# A helical minibinder against a DUF3887 protein

The starting design was a 92-residue minibinder that laid two helices and their connecting loop against a DUF3887 domain-containing protein from Bacillaceae.

Target sequence: MKKYIIMMIITGLLILTGCNSNGGEEQEANGMNGTEENVNGEIEDDNGIDHEQAVAIAEEYISHLSQGDFEIAYDFFNEVMKAEIEVSELGDIWETLESQVGTYIDQDFNSTQEVENYKVVLINGLFDGADVVFTVTIDTNYEIAGFFVQ

Starting design: SEEEEKKAIIKLLKLNAIFAEFIVPLVRAQKEAGKKPLFPEEIRKNFIKGFKQNIRMLKDLLENFNLSEEEKKLVIKYIKTFEEAVKELESQ

The two are predicted to dock like this:
Amino acid sequence: MKKYIIMMIITGLLILTGCNSNGGEEQEANGMNGTEENVNGEIEDDNGIDHEQAVAIAEEYISHLSQGDFEIAYDFFNEVMKAEIEVSELGDIWETLESQVGTYIDQDFNSTQEVENYKVVLINGLFDGADVVFTVTIDTNYEIAGFFVQ
Amino acid sequence: SEEEEKKAIIKLLKLNAIFAEFIVPLVRAQKEAGKKPLFPEEIRKNFIKGFKQNIRMLKDLLENFNLSEEEKKLVIKYIKTFEEAVKELESQ
């Protein structure tokens, strides 16, 4: 009973991030979505965080977690995150996740959102018992300012 | 053991609560400035759904497990954190 309640809650999150197919407001892009990738960075929504670098950092972080390299993954945290979470807690969290949804198989980039001075990176996590969505928030120093699993 | 599983789940939900605490001030600031929502509607609805599921998990822990007084305080704190985040996101 307790095990089923927890599994159902985590499994129920699988279908939540379907916006990358054609949902959301992404298609308001009338030609201006490409401007975020330009090298100039003079536009007002340029928060100084490079898209490709932010995505790479987030993907590397999840990859390190998947390999059990928790000390390396922990080094990606900014100072605020390190004050909130210890490296042993990060390891416990990952192991708990795998106990609930199965063994990690792979990851797949989903989307990004610019929020103030942050880049919020969503990554699909594929596990043999269920899928999850990782939300990895990258600050202007290319460190992790937030981590959310659903 | 059952005790270790309970503690590990509370740690996982601590992580999610930290994220909820992180986004609440950003959402409030955006609403006070009269700007568009920070997240596309679908992503926002998914965050709301996830936080509501975390609330259900925490309430189930209160009802079905023997929690220490310290654990009860944490669980209640996290429930309130998630409830506040849901309230702020739903009022966009």

The binder's first helix ran from the target's helices onto its strands, setting Leu15 against target Ile93 and Phe147. The loop rested on target Gln113 and Val115, and the second helix brought Phe47 and Phe51 up to target Phe148. All structures and binding changes described here were computed rather than measured.

## The central face and its margins

With isoleucine in place of Leu15 and tyrosine in place of Phe47, the binder was expected to bind less tightly than the starting design. Ile15 kept target Ile93 and Phe147 and added Ile85, while Tyr47 stayed on target Phe148, reached Gln150 and hydrogen-bonded to Thr135. However, the binder shifted, bringing its Glu21 near target Glu84. Repulsion between these acids may have offset the gains, and neither substitution was kept.

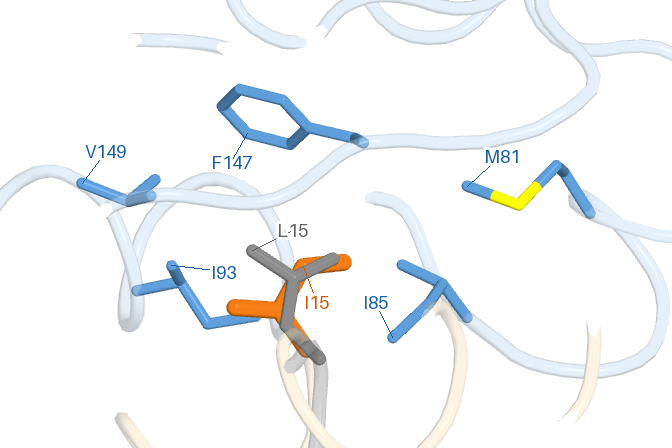
Isoleucine (orange) in place of binder Leu15 (gray), with target residues including Ile85, Ile93 and Phe147 (blue). Dashes in these pictures mark polar contacts in a single prediction; some don't hold up in repeat predictions, and the text doesn't count them.

Carrying asparagine in place of Leu26 and isoleucine in place of Glu42, the design was probably a far weaker binder than the starting one. Leu26 had only grazed target Val115 and Glu116, as Glu42 had target Cys19. The variant could not be placed reliably on the target, so contacts could not explain the loss, and it was dropped.

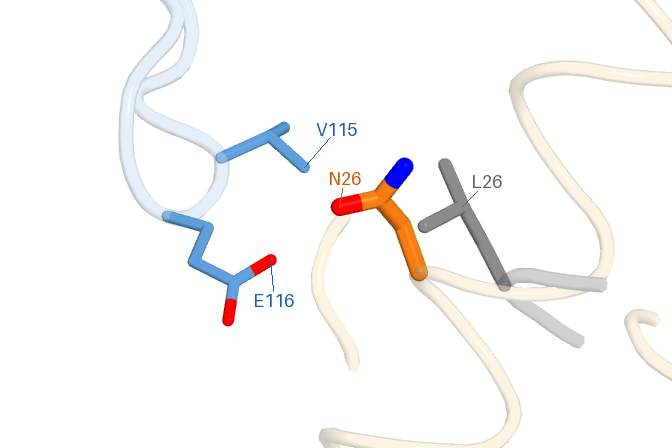
Asparagine in place of binder Leu26, with target Val115 and Glu116.

What leucine in place of Ile9 did was boost predicted binding greatly. The side chain left target Ile6 for a light touch on Thr96, and binder Lys11 gained packing against target Glu89. These modest changes hardly explained so large a gain, although leucine's greater preference for helices may have helped. This became the best design so far.

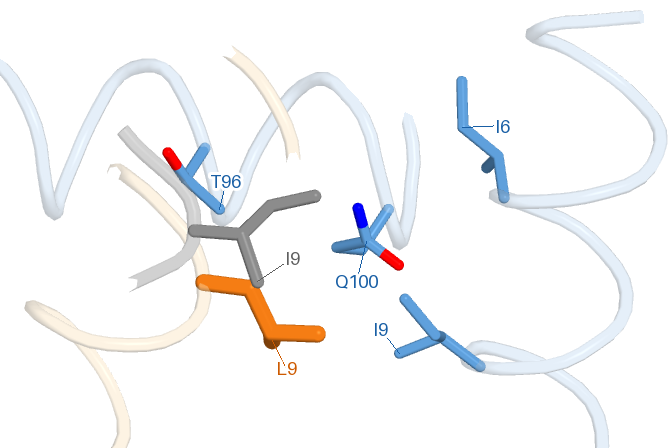
Leucine in place of binder Ile9, with target Ile6, Ile9, Thr96 and Gln100.

Asparagine in place of Glu5 was likely a wash for predicted binding. Glu5 had only brushed target Lys2 and Ile5, and asparagine made no lasting contact, so there seemed little to lose. Glu5 stayed.

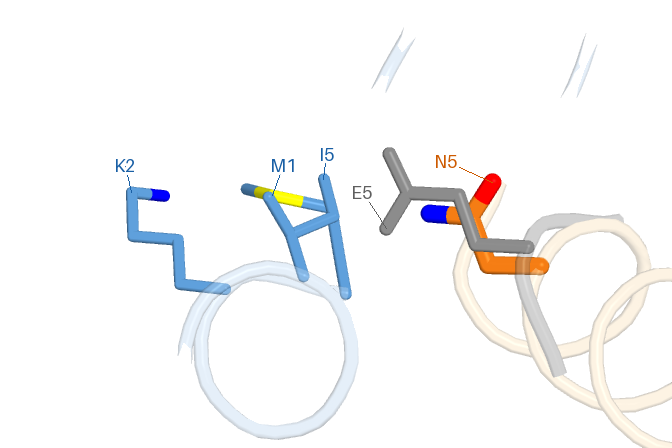
Asparagine in place of binder Glu5, with target Met1, Lys2 and Ile5.

## Along the target's C-terminal strand

When serine in place of Asn46 and asparagine in place of Asp60 were introduced, predicted binding improved. Ser46 preserved the backbone hydrogen bond to target Gln150 and added one through its hydroxyl. Asn60 lightly touched target Met8, whereas aspartate had lacked a steady partner. The new bond was a plausible contributor, but the pose also moved and neither substitution was tested alone. Both were carried forward.

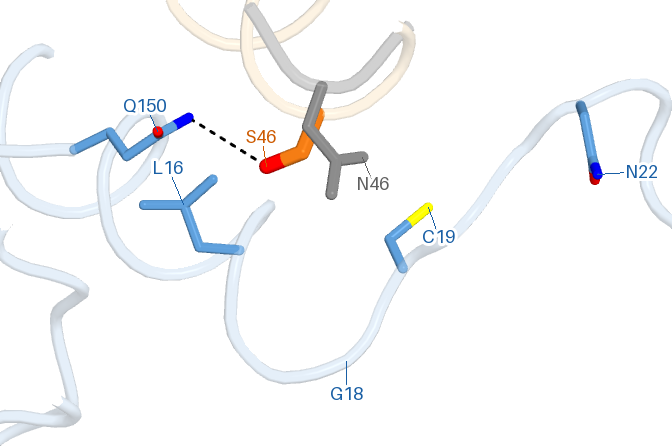
Serine in place of binder Asn46, with target Leu16, Cys19, Asn22 and Gln150.

With serine in place of Asn54, the binder was expected to bind less tightly than the best design so far. A glancing contact with target Phe148 disappeared. The shorter side chain may have left a gap beside that ring, and Asn54 was retained.

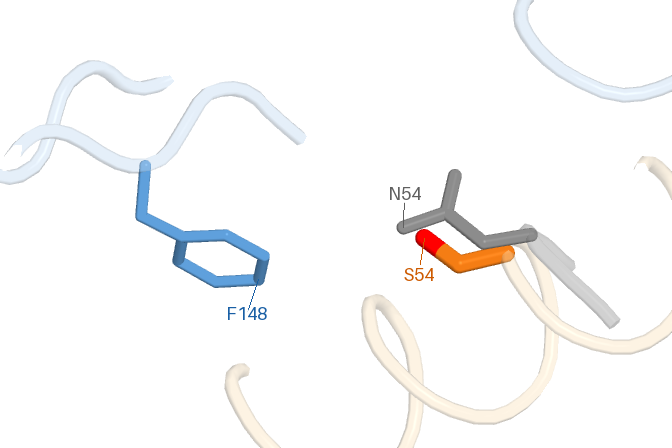
Serine in place of binder Asn54, with target Phe148.

Carrying tyrosine in place of Phe19 and leucine in place of Phe47, the design was predicted to be a far weaker binder. Both phenylalanines had lain against target Thr135 and Phe148. In a shifted pose, both replacements kept Phe148 but lost Thr135, Tyr19 met target Gly146, and binder Lys11 came off target Ile93. This patch seemed to prefer plain aromatic rings, though the two effects could not be separated. The pair was discarded.

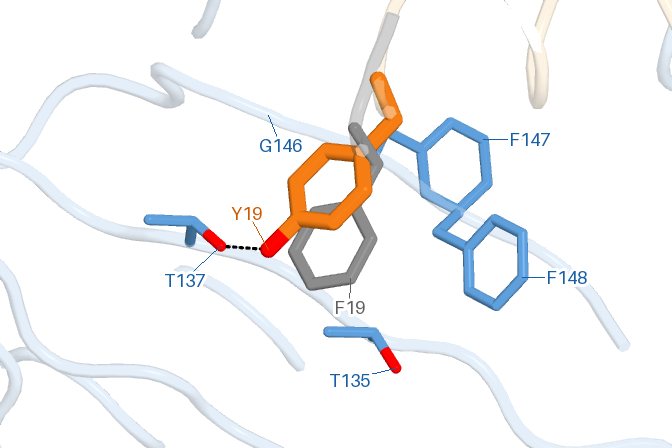
Tyrosine in place of binder Phe19, with target Thr135, Gly146 and Phe148.

What leucine in place of Asn16 did was reduce predicted binding sharply. Asn16 had packed against target Phe148 and hydrogen-bonded to the backbone of Val149, a bond that leucine's side chain cannot make. No dependable structure emerged for the variant, so the missing bond remained an inferred cause. Asn16 stayed.

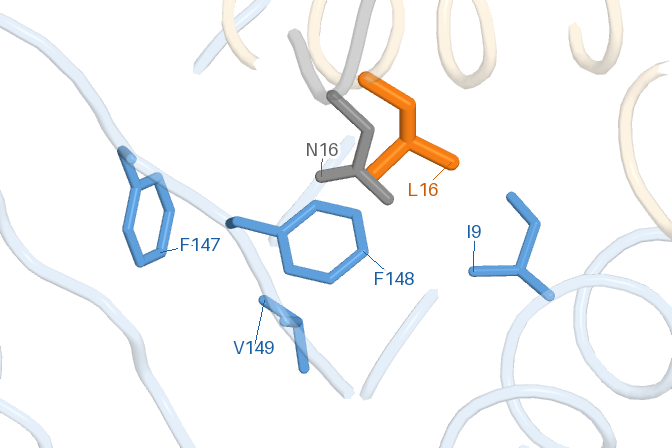
Leucine in place of binder Asn16, with target Phe147, Phe148 and Val149.

## The connecting loop and its flanking helices

Alanine in place of Pro40, together with leucine in place of Phe51, was likely a large setback for modelled binding. Proline's packing on target Gln113 gave way to a backbone hydrogen bond, while Leu51 still met target Phe148. A looser loop, the loss of an aromatic ring, or both could have been responsible. Neither substitution was kept.

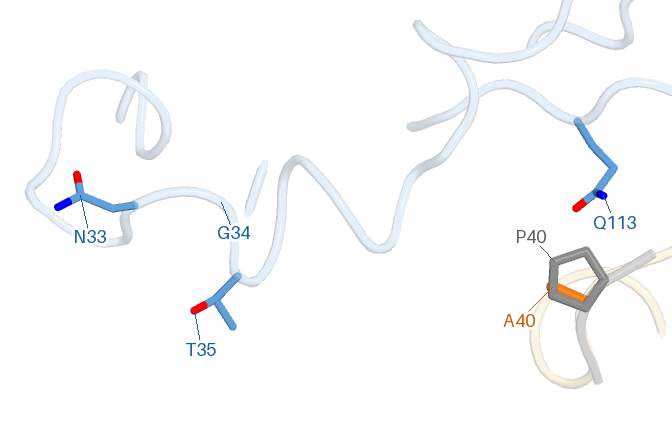
Alanine in place of binder Pro40, with target Asn33, Gly34, Thr35 and Gln113.

When tryptophan in place of Glu2 and tyrosine in place of Ala8 were introduced, computed binding declined steeply. Binder position 2 moved from target Met1 to Lys2, and Tyr8 added target Asp92 to the existing contact with Thr96. Binder Lys11 lost target Ile93, perhaps because the added bulk crowded the first helix. The variant was set aside.

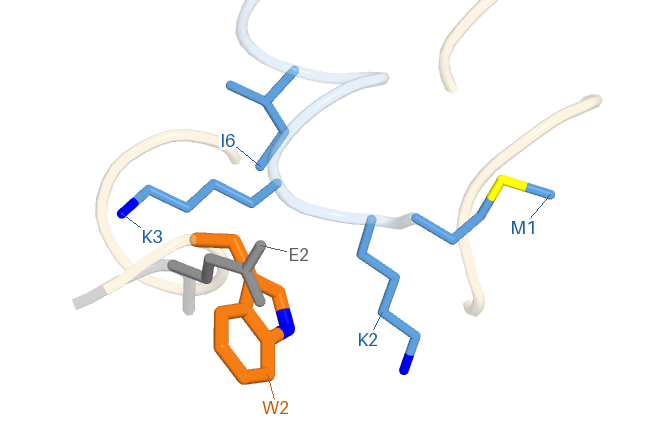
Tryptophan in place of binder Glu2, with target Met1, Lys2, Lys3 and Ile6.

With tyrosine in place of Leu15 and isoleucine in place of Glu42, the binder was expected to bind far less tightly. Leu15 had nestled against target Ile93 and Phe147, whereas Glu42 had no regular partner. A large, polar-tipped ring may have suited that greasy site poorly, but the variant's placement was too uncertain to tell, and Ile42 had also featured in an earlier loss. Both were dropped.

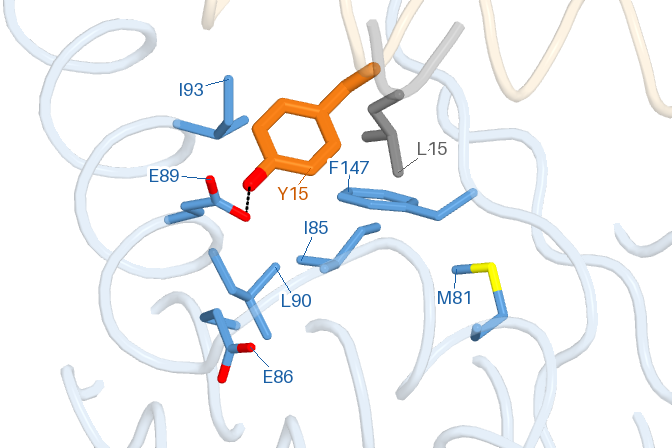
Tyrosine in place of binder Leu15, with target Ile85, Ile93 and Phe147.

## Polar contacts on the two helices

Carrying isoleucine in place of Lys14 and arginine in place of Lys49, the design was predicted to be a much weaker binder. Lys14 had hydrogen-bonded to the backbone of target Glu84, leaned on Ile85 and formed a salt bridge with Glu89; isoleucine did none of this. Arg49 merely skimmed target Ile15, as lysine had, along with target Leu16, and binder Glu5 gained target Lys2. Removing a positive charge from the acidic patch seemed the likelier cause, and both lysines stayed.

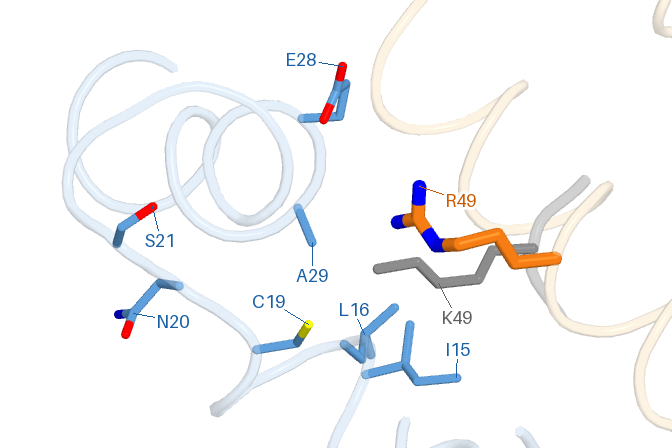
Arginine in place of binder Lys49, with target Ile15, Leu16 and Cys19.

What glutamine in place of Asn16 and asparagine in place of Ser46 did was reduce modelled binding greatly. Gln16 still reached target Phe148 and the Val149 backbone, but Asn46 kept only its backbone bond to target Gln150, and binder Lys11 lost target Ile93. The missing hydroxyl bond and glutamine's extra length may both have mattered. This step was not adopted.

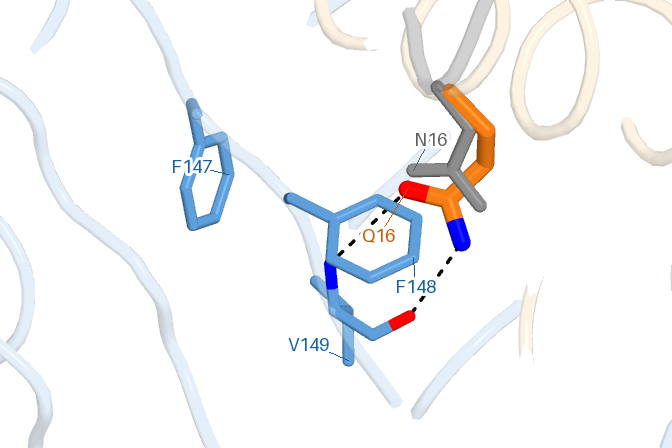
Glutamine in place of binder Asn16, with target Phe147, Phe148 and Val149.

## Against the target's helices

Glycine in place of Ala8, together with valine in place of Ile18, was likely an improvement in predicted binding. Gly8 eased away from target Thr96, and Val18 kept target Glu84 while releasing Ile85. Binder Leu15 now reached target Ile85, and binder Phe19 gained target Gly146 and Phe147. Smaller side chains may have let the helix settle closer, though neither could be credited alone. Both entered the best design so far.

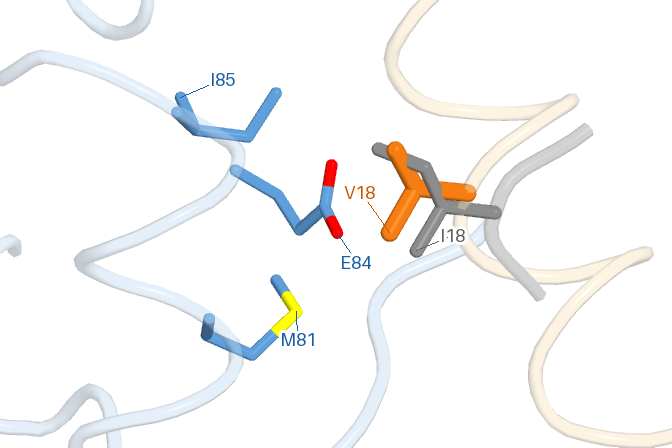
Valine in place of binder Ile18, with target Met81, Glu84 and Ile85.

When lysine in place of Arg56 was introduced, predicted binding held about steady. Arginine had rested on target Met8 and lysine made no persistent contact, suggesting that this packing contributed little. Arg56 was retained.

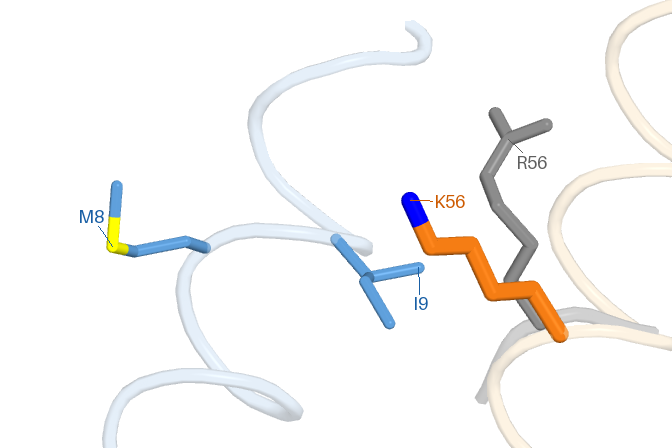
Lysine in place of binder Arg56, with target Met8 and Ile9.

With tyrosine in place of Leu15 and asparagine in place of Leu38, the binder was expected to bind much less tightly. Tyr15 held target Ile85 and Ile93 but lost Phe147. Asn38 exchanged packing on target Val115 for hydrogen bonds to target Glu44, Gln113 and the Glu114 backbone. Binder Leu26 gained target Glu116, while binder Lys11 and Lys14 lost target Ile93 and Ile85, respectively. The new polar bonds apparently did not repay the lost nonpolar packing, and the pair was dropped.

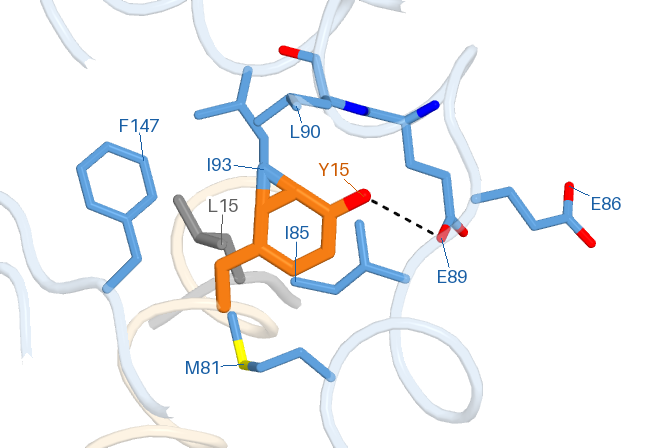
Tyrosine in place of binder Leu15, with target Met81, Ile85, Ile93 and Phe147.

Carrying alanine in place of Glu2 and valine in place of Glu5, the design was predicted to bind about as well as the best design so far. The pose shifted, Ala2 gave up target Lys2, and position 5 traded a faint contact with that lysine for faint ones with target Thr96 and Gln100. The glutamates seemed dispensable, but with nothing gained they stayed.

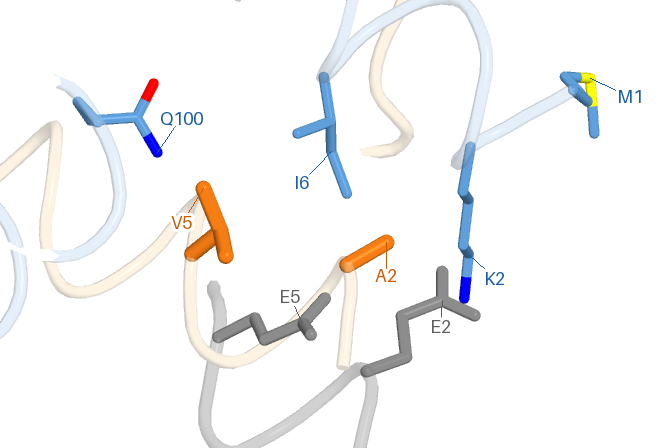
Valine in place of binder Glu5 and alanine in place of binder Glu2, with target Met1, Lys2, Ile6 and Gln100.

## The whole interface

The best design overall carried Gly8, Leu9, Val18, Ser46 and Asn60. Its interface was modelled with confidence, and it was predicted to bind far better than the starting design.

Final design: SEEEEKKGLIKLLKLNAVFAEFIVPLVRAQKEAGKKPLFPEEIRKSFIKGFKQNIRMLKNLLENFNLSEEEKKLVIKYIKTFEEAVKELESQ

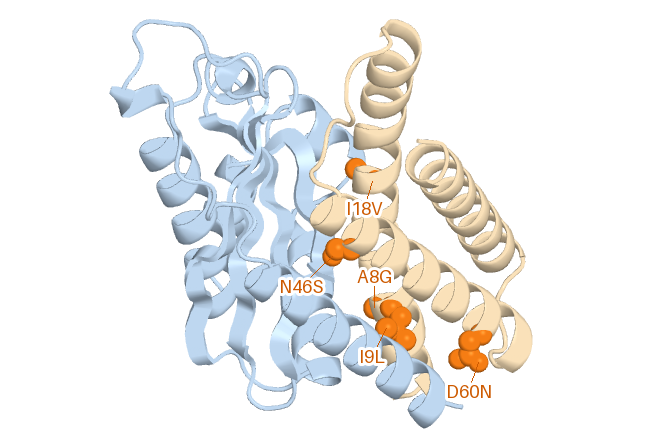
The final complex, with the target in pale blue, the binder in pale orange and side chains that differ from the start as orange spheres.

The predictions favored a nonpolar center, with binder Leu15 against target Ile85, Ile93 and Phe147, and phenylalanines at binder positions 19, 47 and 51 around target Phe148. Nearby they favored well-matched polar groups: Asn16 for the target's Val149 backbone, Lys14 for its Glu89, Ser46 for its Gln150 and Asn54 beside its Phe148. They also preferred leucine at binder position 9, smaller residues at 8 and 18, and Leu38 and Pro40 in the loop. Of these preferences, only those at 9, 16 and 54 rested on single substitutions.

The predictions argued against tyrosine in the nonpolar center, large rings early in the first helix, and nonpolar replacements for Lys14 or Asn16. Added hydrogen bonds were not favored in variants that also gave up established nonpolar packing.